Designing a minibinder for a minimal CRISPR polymerase domain-containing protein

Our target is a minimal CRISPR polymerase domain-containing protein from Cyanophyceae.

The target sequence, which may be one domain of the protein: MSKNLLICLGDGDNIGDTIEFHLLSGNIEEASKFSSQVKTAIAKIAELVKDEIGASLVYVAGDDICFVVSAEKNIKDYLVKYSNFFLKTTGKTISFGVGRNSVEALICLRKAKVSGKGHVVTFGGTS

The starting minibinder: GREEKKARIRILKTMIAQLIQGMPDLLNGPGADDKETKEMVSMMAKLARKLNKRKNELIREEQ

The predicted pose of the binder on its target:
């Protein structure tokens, strides 16, 4: 590979469980409102990654997002900002994993999820 | 354009291959039956399917 890219995975935390809770509680309007808030928040993050860090979107699927960005970009502070926006907008956290390839990004996302959720984890290099 | 779309398809193919080539070590290694290992393999498969779906959408747009 002649270009250095970072693979970024974002995944909303407990989103499906929250929707299911509302539906099982008979709160159809609340389930719909929450689902709309999540979709709106993800769509805004998709705009921001393109506009602020020059990312190329790979996919957006409900409560998760995948994008690629130049490895030369310092993106962690931006991803923390997007996570705070997601929390403020939806009341739930989003976790991010960042890696030099798709497997590393997924490992980092898993680390974020198992270490308390709502974190940005990047794959550590040799130092 | 068409060159940018081709580049995106190439990136998607690379990401899919990385996931597929990474699974055998987990499936055939120690701890393959652990909950965490099974969950990681499931997440890798799910991501590969999403990437393949996106790749196929881009390919169809060329046709």
């Amino acid at each position: 590979m002649s270009k250095n890219l970072l693979i970024c995975l974002g995944d909303g935390d407990n989103i499906g469980d929250t929707i299911e809770f509302h539906l099982l509680s008979g709160n159809i309007e609340e389930a719909s409102k929450f689902s709309s808030q999540v979709k709106t928040a993800i769509a805004k993050i998709a705009e921001l990654v393109k506009d602020e860090i020059g990312a190329s979107l790979v996919y957006v699927a409900g409560d998760d997002i995948c994008f690629v960005v130049s490895a030369e970009k310092n993106i962690k502070d931006y991803l923390v900002k997007y996570s705070n926006f997601f929390l403020k907008t939806t009341g739930k956290t989003i976790s991010f994993g960042v890696g030099r390839n798709s497997v590393e990004a997924l490992i980092c996302l898993r680390k974020a999820k198992v270490s308390g959720k709502g974190h940005v984890v990047t794959f550590g290099g040799t130092s | 354009g068409r060159e940018e779309k081709k580049a995106r398809i190439r990136i998607l193919k690379t990401m899919i291959a990385q996931l597929i080539q990474g699974m055998p070590d987990l499936l055939n290694g120690p701890g393959a039956d652990d909950k965490e290992t099974k969950e990681m393999v499931s997440m890798m498969a799910k991501l590969a399917r999403k990437l393949n779906k996106r790749k196929n959408e881009l390919i169809r747009e060329e046709q």

Every structure and binding change here is a computed prediction, not a measurement.

We begin with Gln18Tyr, in the binder's first helix, and the modelled interaction gets much weaker. In the starting design, Gln18 rests against the target's Asn101 and makes hydrogen bonds to Ser102, including its backbone. With tyrosine, the binder cannot be placed with confidence, so we have no new contacts to read. Probably a bulky ring cannot reproduce the bonding geometry of the glutamine amide. The starting design remains the running best.

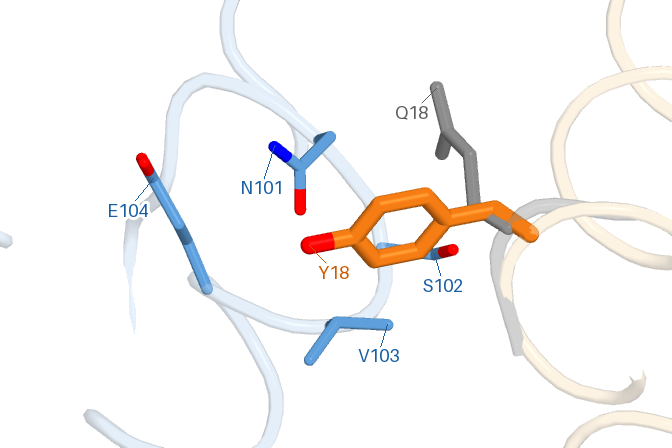
Gln18Tyr is overlaid on the starting pose, with the old side chain in gray, the new one in orange, and target residues Asn101, Ser102, Val103 and Glu104 in blue. The close-ups each come from a single predicted structure, whose polar contacts are dashed; a bond that most other predictions lack is treated as absent in the text.

One residue along, Leu19Arg comes out far behind in the prediction. The leucine sits against the target's Ser102 and Val103, while the arginine mutant has no reliable bound arrangement. A likely reason is that this partly nonpolar spot offers nothing to compensate a large charged group for the water it would lose. We keep the leucine.

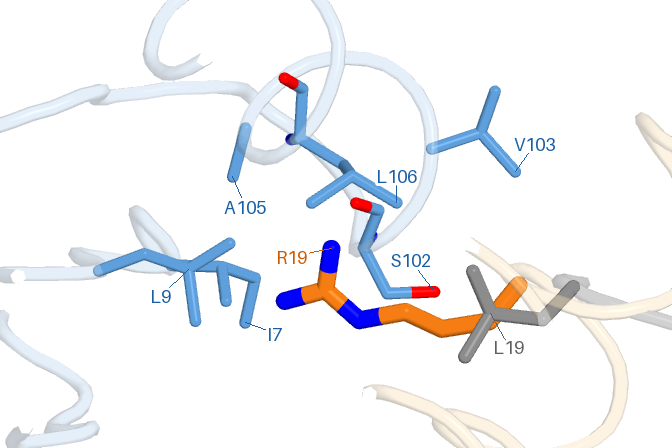
Leu19Arg is overlaid on the starting pose, near target residues including Ile7, Ser102, Val103 and Leu106.

At the same position, Leu19Ala is predicted to bind more weakly than the running best, though the drop is smaller. Alanine only grazes the target's Ser102 and no longer reaches Val103. Elsewhere, the binder's Met44 picks up Val103, and the salt bridge to the target's Arg110 passes from binder Glu39 to Glu36. Those adjustments do not make up the loss, which suggests that position 19 needs some bulk as well as nonpolar character.

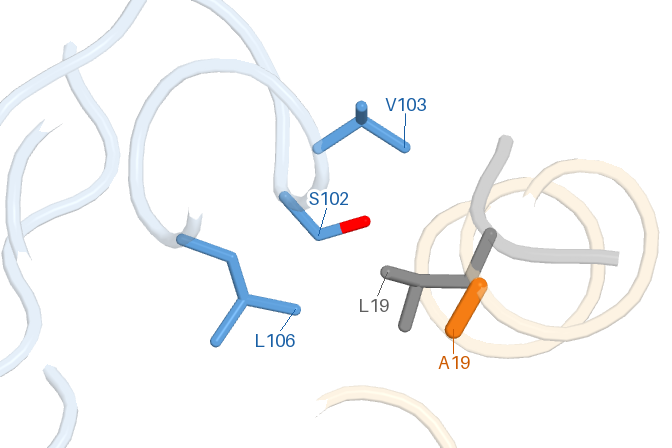
Leu19Ala is shown with target residues Ser102, Val103 and Leu106.

Moving to the second helix, Met40Gln leaves the modelled interaction about as strong as before. Methionine lies against the target's Leu106 and Ile107, whereas glutamine lies against Arg110 and hydrogen-bonds to it. A polar contact seems to replace a hydrophobic one at roughly equal value. When a mutant merely ties like this, we leave the running best as it is.

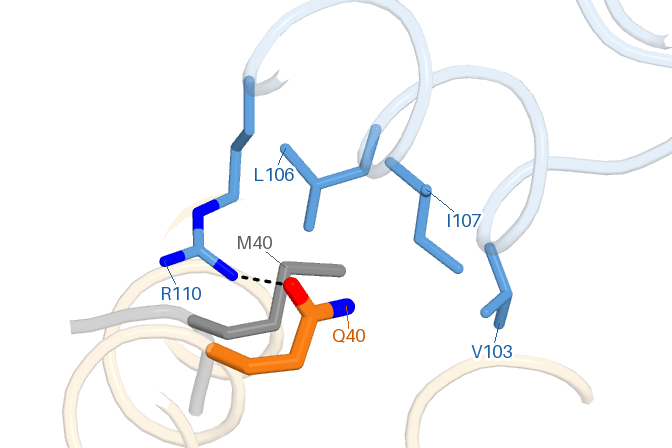
Met40Gln appears beside target residues Val103, Leu106, Ile107 and Arg110.

Back in the first helix, Arg10Phe performs about the same in silico. Neither side chain keeps up a contact with the target. Trading a positive charge for an aromatic ring is a big chemical change, but it apparently matters little at a position without a partner.

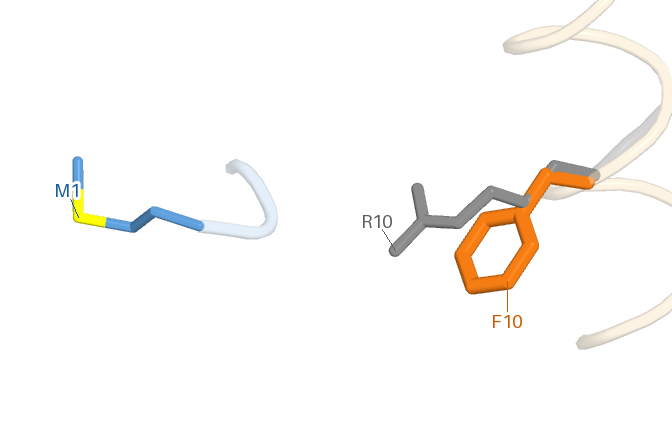
Arg10Phe is shown with the target's Met1.

Next door, Ile11Phe comes out level in the prediction. Isoleucine just brushes the target's Leu5, and phenylalanine settles against Ile7 and Val68 on the target's strands. These hydrophobic neighbors are reasonable company for a ring, and the contacts do not explain why the fuller packing brings no advantage.

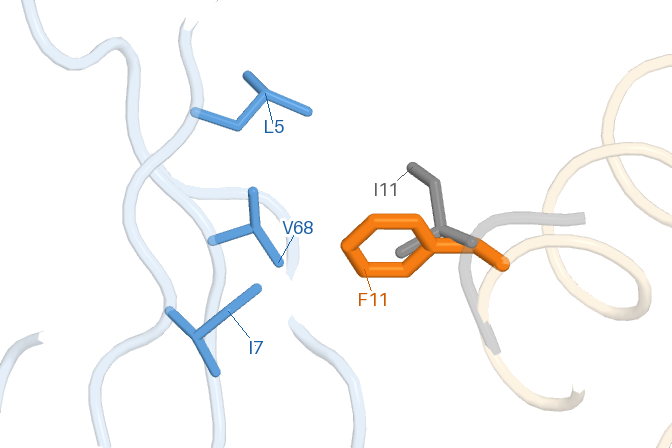
Ile11Phe is drawn with target residues Leu5, Ile7 and Val68.

Now take Arg8Ile, a turn earlier in that helix. This mutant is predicted to bind much more tightly. Arginine makes only glancing contact with the target's Leu57 and Val58, and isoleucine touches them just as lightly while also brushing Ser56. So the contacts hardly account for the size of the gain. One possibility is that a compact, uncharged residue suits the edge of this largely hydrophobic strand segment better than a long, charged one. The Ile8 mutant becomes the running best.

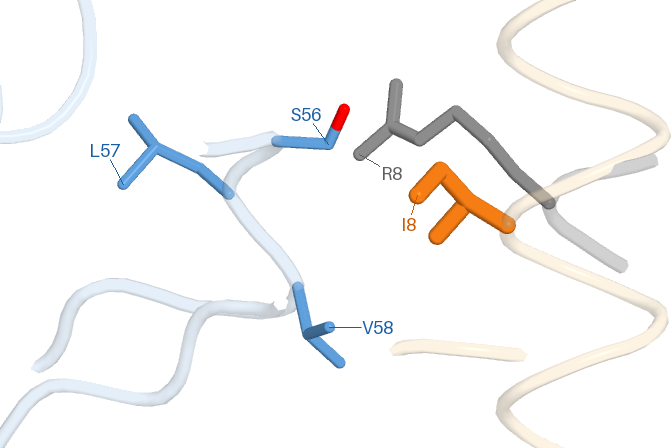
Arg8Ile is shown alongside target residues Ser56, Leu57 and Val58.

On that new background, Ile8Val makes little difference to predicted binding. Valine loses the faint touch on the target's Ser56 but still skims Leu57 and Val58, and the binder's Met44 gains contact with the target's Val103. Both branched hydrophobic residues serve, which fits the idea that replacing arginine matters more than the exact reach of the replacement. Isoleucine stays.

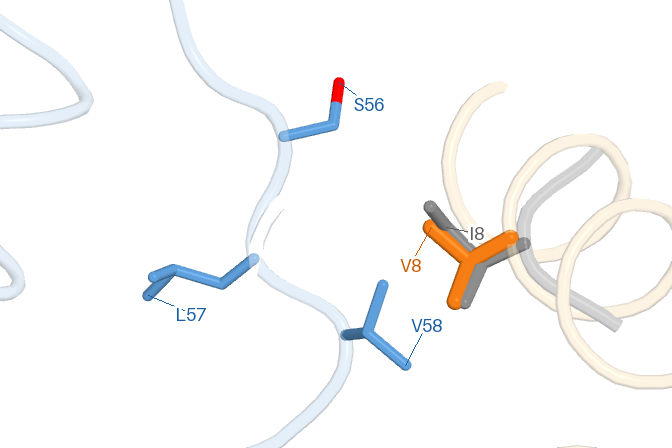
Ile8Val is shown with Ser56, Leu57 and Val58 of the target.

In the second helix, Met43Ala outperforms the running best in silico. Methionine sits against the target's Leu106 and Arg110, and alanine, with only a methyl group, still meets both. If so short a side chain can reach them, the two helices probably lie close here, and methionine may be more than the space comfortably holds. We carry Ala43 forward together with Ile8.

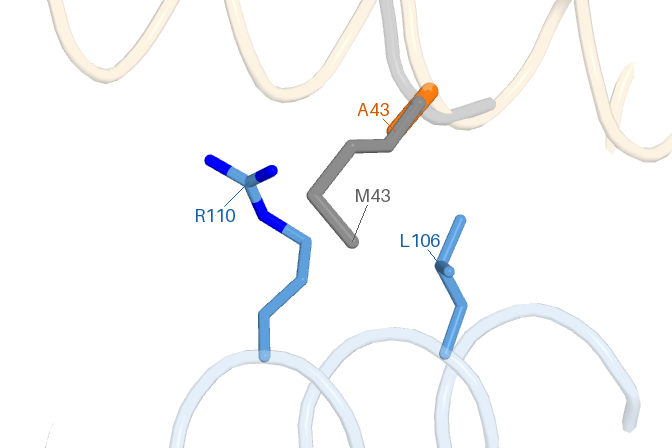
Met43Ala is drawn beside target residues Leu106 and Arg110.

With Ala7Glu, early in the first helix, the modelled interaction is essentially unchanged. Neither alanine nor glutamate has a lasting contact with the target, so the added negative charge appears to have nothing to pair with.

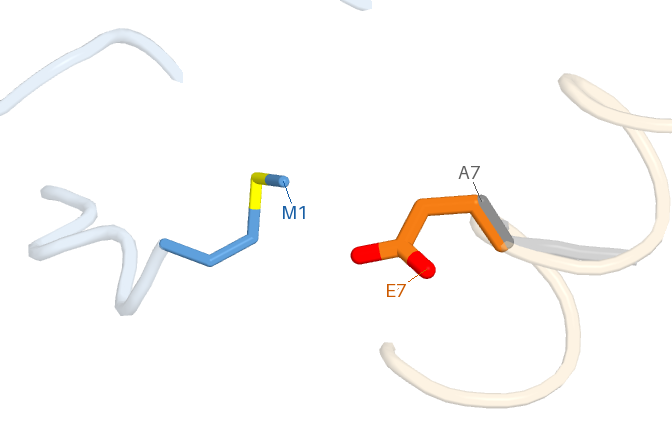
Ala7Glu appears with the target's Met1.

The substitution Lys50Arg, in the second helix, gives a tie in the prediction. In the running best, lysine forms a salt bridge with the target's Asp64. Arginine keeps that bridge and also lies against Tyr59 and Asp64. The positive charge they share may be the useful feature, since the added packing brings no clear benefit.

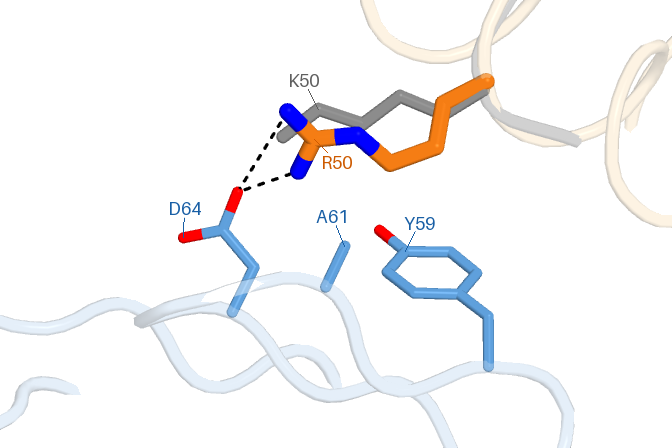
Lys50Arg is shown among target residues Tyr59, Ala61 and Asp64.

Returning to position 43, Ala43Asp is predicted to bind about as tightly as the running best. Aspartate keeps alanine's contacts with the target's Leu106 and Arg110 and adds a salt bridge to that arginine. Why no gain? Charged groups must shed some water to pair up, and that cost may cancel the attraction. Aspartate is also fairly short, consistent with a preference for small residues here. Alanine stays in the running best.

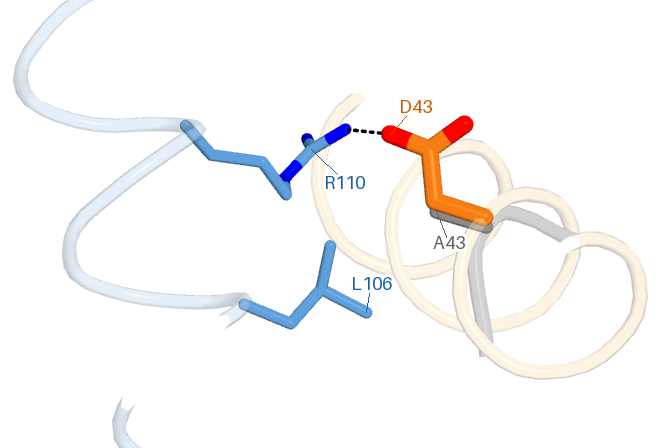
Ala43Asp is shown with target residues Leu106 and Arg110.

A turn away, Glu39Asp neither outperforms nor underperforms in silico. Glutamate forms a salt bridge with the target's Arg110, while aspartate, one methylene shorter, hardly reaches it. This bridge therefore looks dispensable, as ion pairs exposed to water often are.

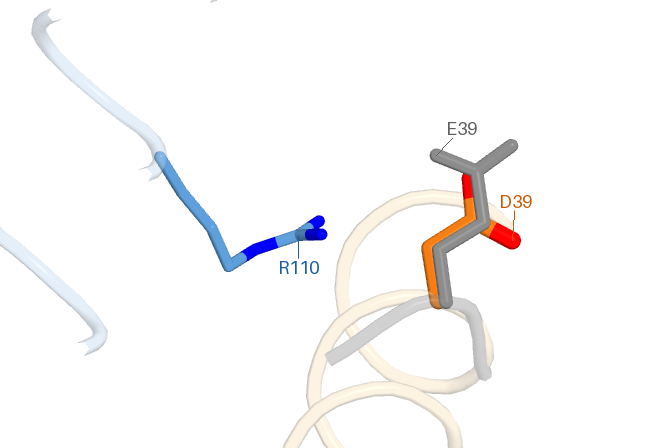
Glu39Asp is drawn with the target's Arg110.

We now revisit Leu19Ala with Ile8 and Ala43 in place, and the modelled interaction gets weaker. Where leucine fits against the target's Ser102 and Val103, alanine only skims them. The binder's Met44 again picks up Val103, and its Leu47 loses contact with the target's Tyr59. Seeing a penalty on two backgrounds strengthens the case that leucine's bulk is useful here.

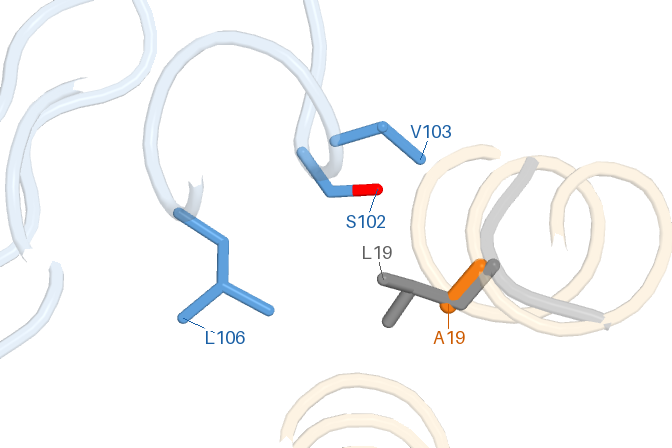
Leu19Ala appears beside Ser102, Val103 and Leu106 of the target.

The next mutant combines Leu12Ile in the first helix with Ala43Asp and Glu62Leu in the second, and it comes out ahead in the prediction. Ile12 rests on the target's Val58, as leucine does. Asp43 keeps alanine's contact with the target's Leu106 and now meets Arg110 through a salt bridge, while the binder's Glu36 gains a backbone hydrogen bond with that same arginine. Position 62 has no persistent target contact before or after.

We cannot credit any one substitution. Ala43Asp alone is neutral on this background, so the gain presumably involves one or both of the others, or the combination. All three go into the running best.

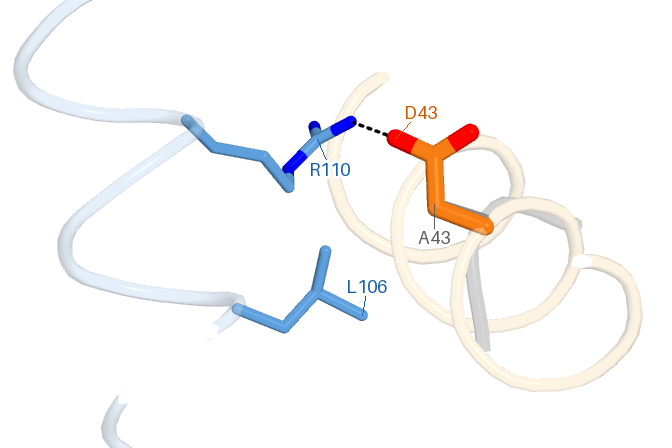
The Ala43Asp substitution of this mutant is shown with target residues Leu106 and Arg110.

Another combination puts Leu19Thr in the first helix with Asp43His and Leu47Lys in the second. It underperforms in silico by a wide margin. Thr19 hydrogen-bonds to the target's Ser102 but gives up leucine's packing on Ser102 and Val103. His43 loses the salt bridge to Arg110 and only brushes the target's Leu106 and Leu109. Leu47 nestles among the target's Leu9, Tyr59 and Leu106, whereas lysine keeps only Leu106 and forms salt bridges with Asp11 and Asp64.

The effects spread, too. The binder's Ile11 comes off the target's Leu5, and its Met15 and Gln18 each lose a hydrogen bond to Ser102. It seems that new polar contacts cannot pay for the lost hydrophobic packing, although we cannot divide the blame among the three substitutions. None is kept.

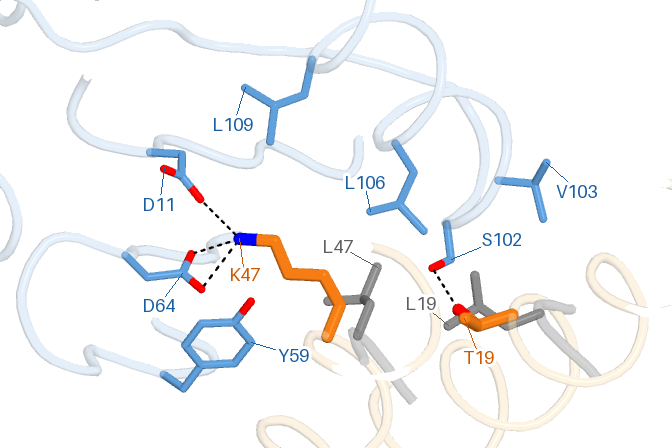
Leu47Lys and Leu19Thr are shown with target residues Asp11, Tyr59, Asp64, Ser102, Val103, Leu106 and Leu109.

The best design of the series thus differs from the start by Arg8Ile, Leu12Ile, Met43Asp and Glu62Leu. It is predicted to bind much more tightly than the starting design, and its interface is modelled with confidence.

Its sequence: GREEKKAIIRIIKTMIAQLIQGMPDLLNGPGADDKETKEMVSDMAKLARKLNKRKNELIRELQ

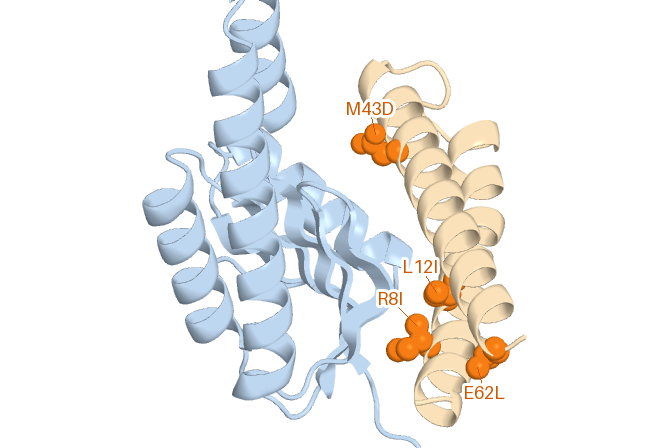
The whole final complex has the target in pale blue and the binder in pale orange, with side chains that differ from the start as orange spheres.

So what does this target want from a binder? The predictions favor two helices that lay hydrophobic side chains across its strands and the neighboring helix. On the binder's first helix, Ile11 covers the target's Leu5 and Val68, Ile12 covers Val58, and Met15 meets Ile7 and Ser102. The clearest preferences are for a compact hydrophobic residue at position 8, glutamine at 18 to hydrogen-bond with the target's Ser102, and leucine at 19 against Ser102 and Val103.

On the second helix, the predictions favor a short residue at 43, either alanine or aspartate, facing the target's Leu106 and Arg110. The binder's Met40, Met44 and Leu47 also gather around Leu106, though glutamine is tolerated at 40. Its Leu47, Leu51 and Arg54 lie against the target's Tyr59, with Arg54 hydrogen-bonding to the backbone of Val58, but none of these three is tested alone. Either lysine or arginine at 50 can pair with the target's Asp64.

The predictions argue against arginine at binder positions 8 and 19, tyrosine at 18, alanine at 19 and methionine at 43. More tentatively, they favor preserving the hydrophobic packing and the hydrogen bonds to the target's Ser102 over trading them for extra salt bridges.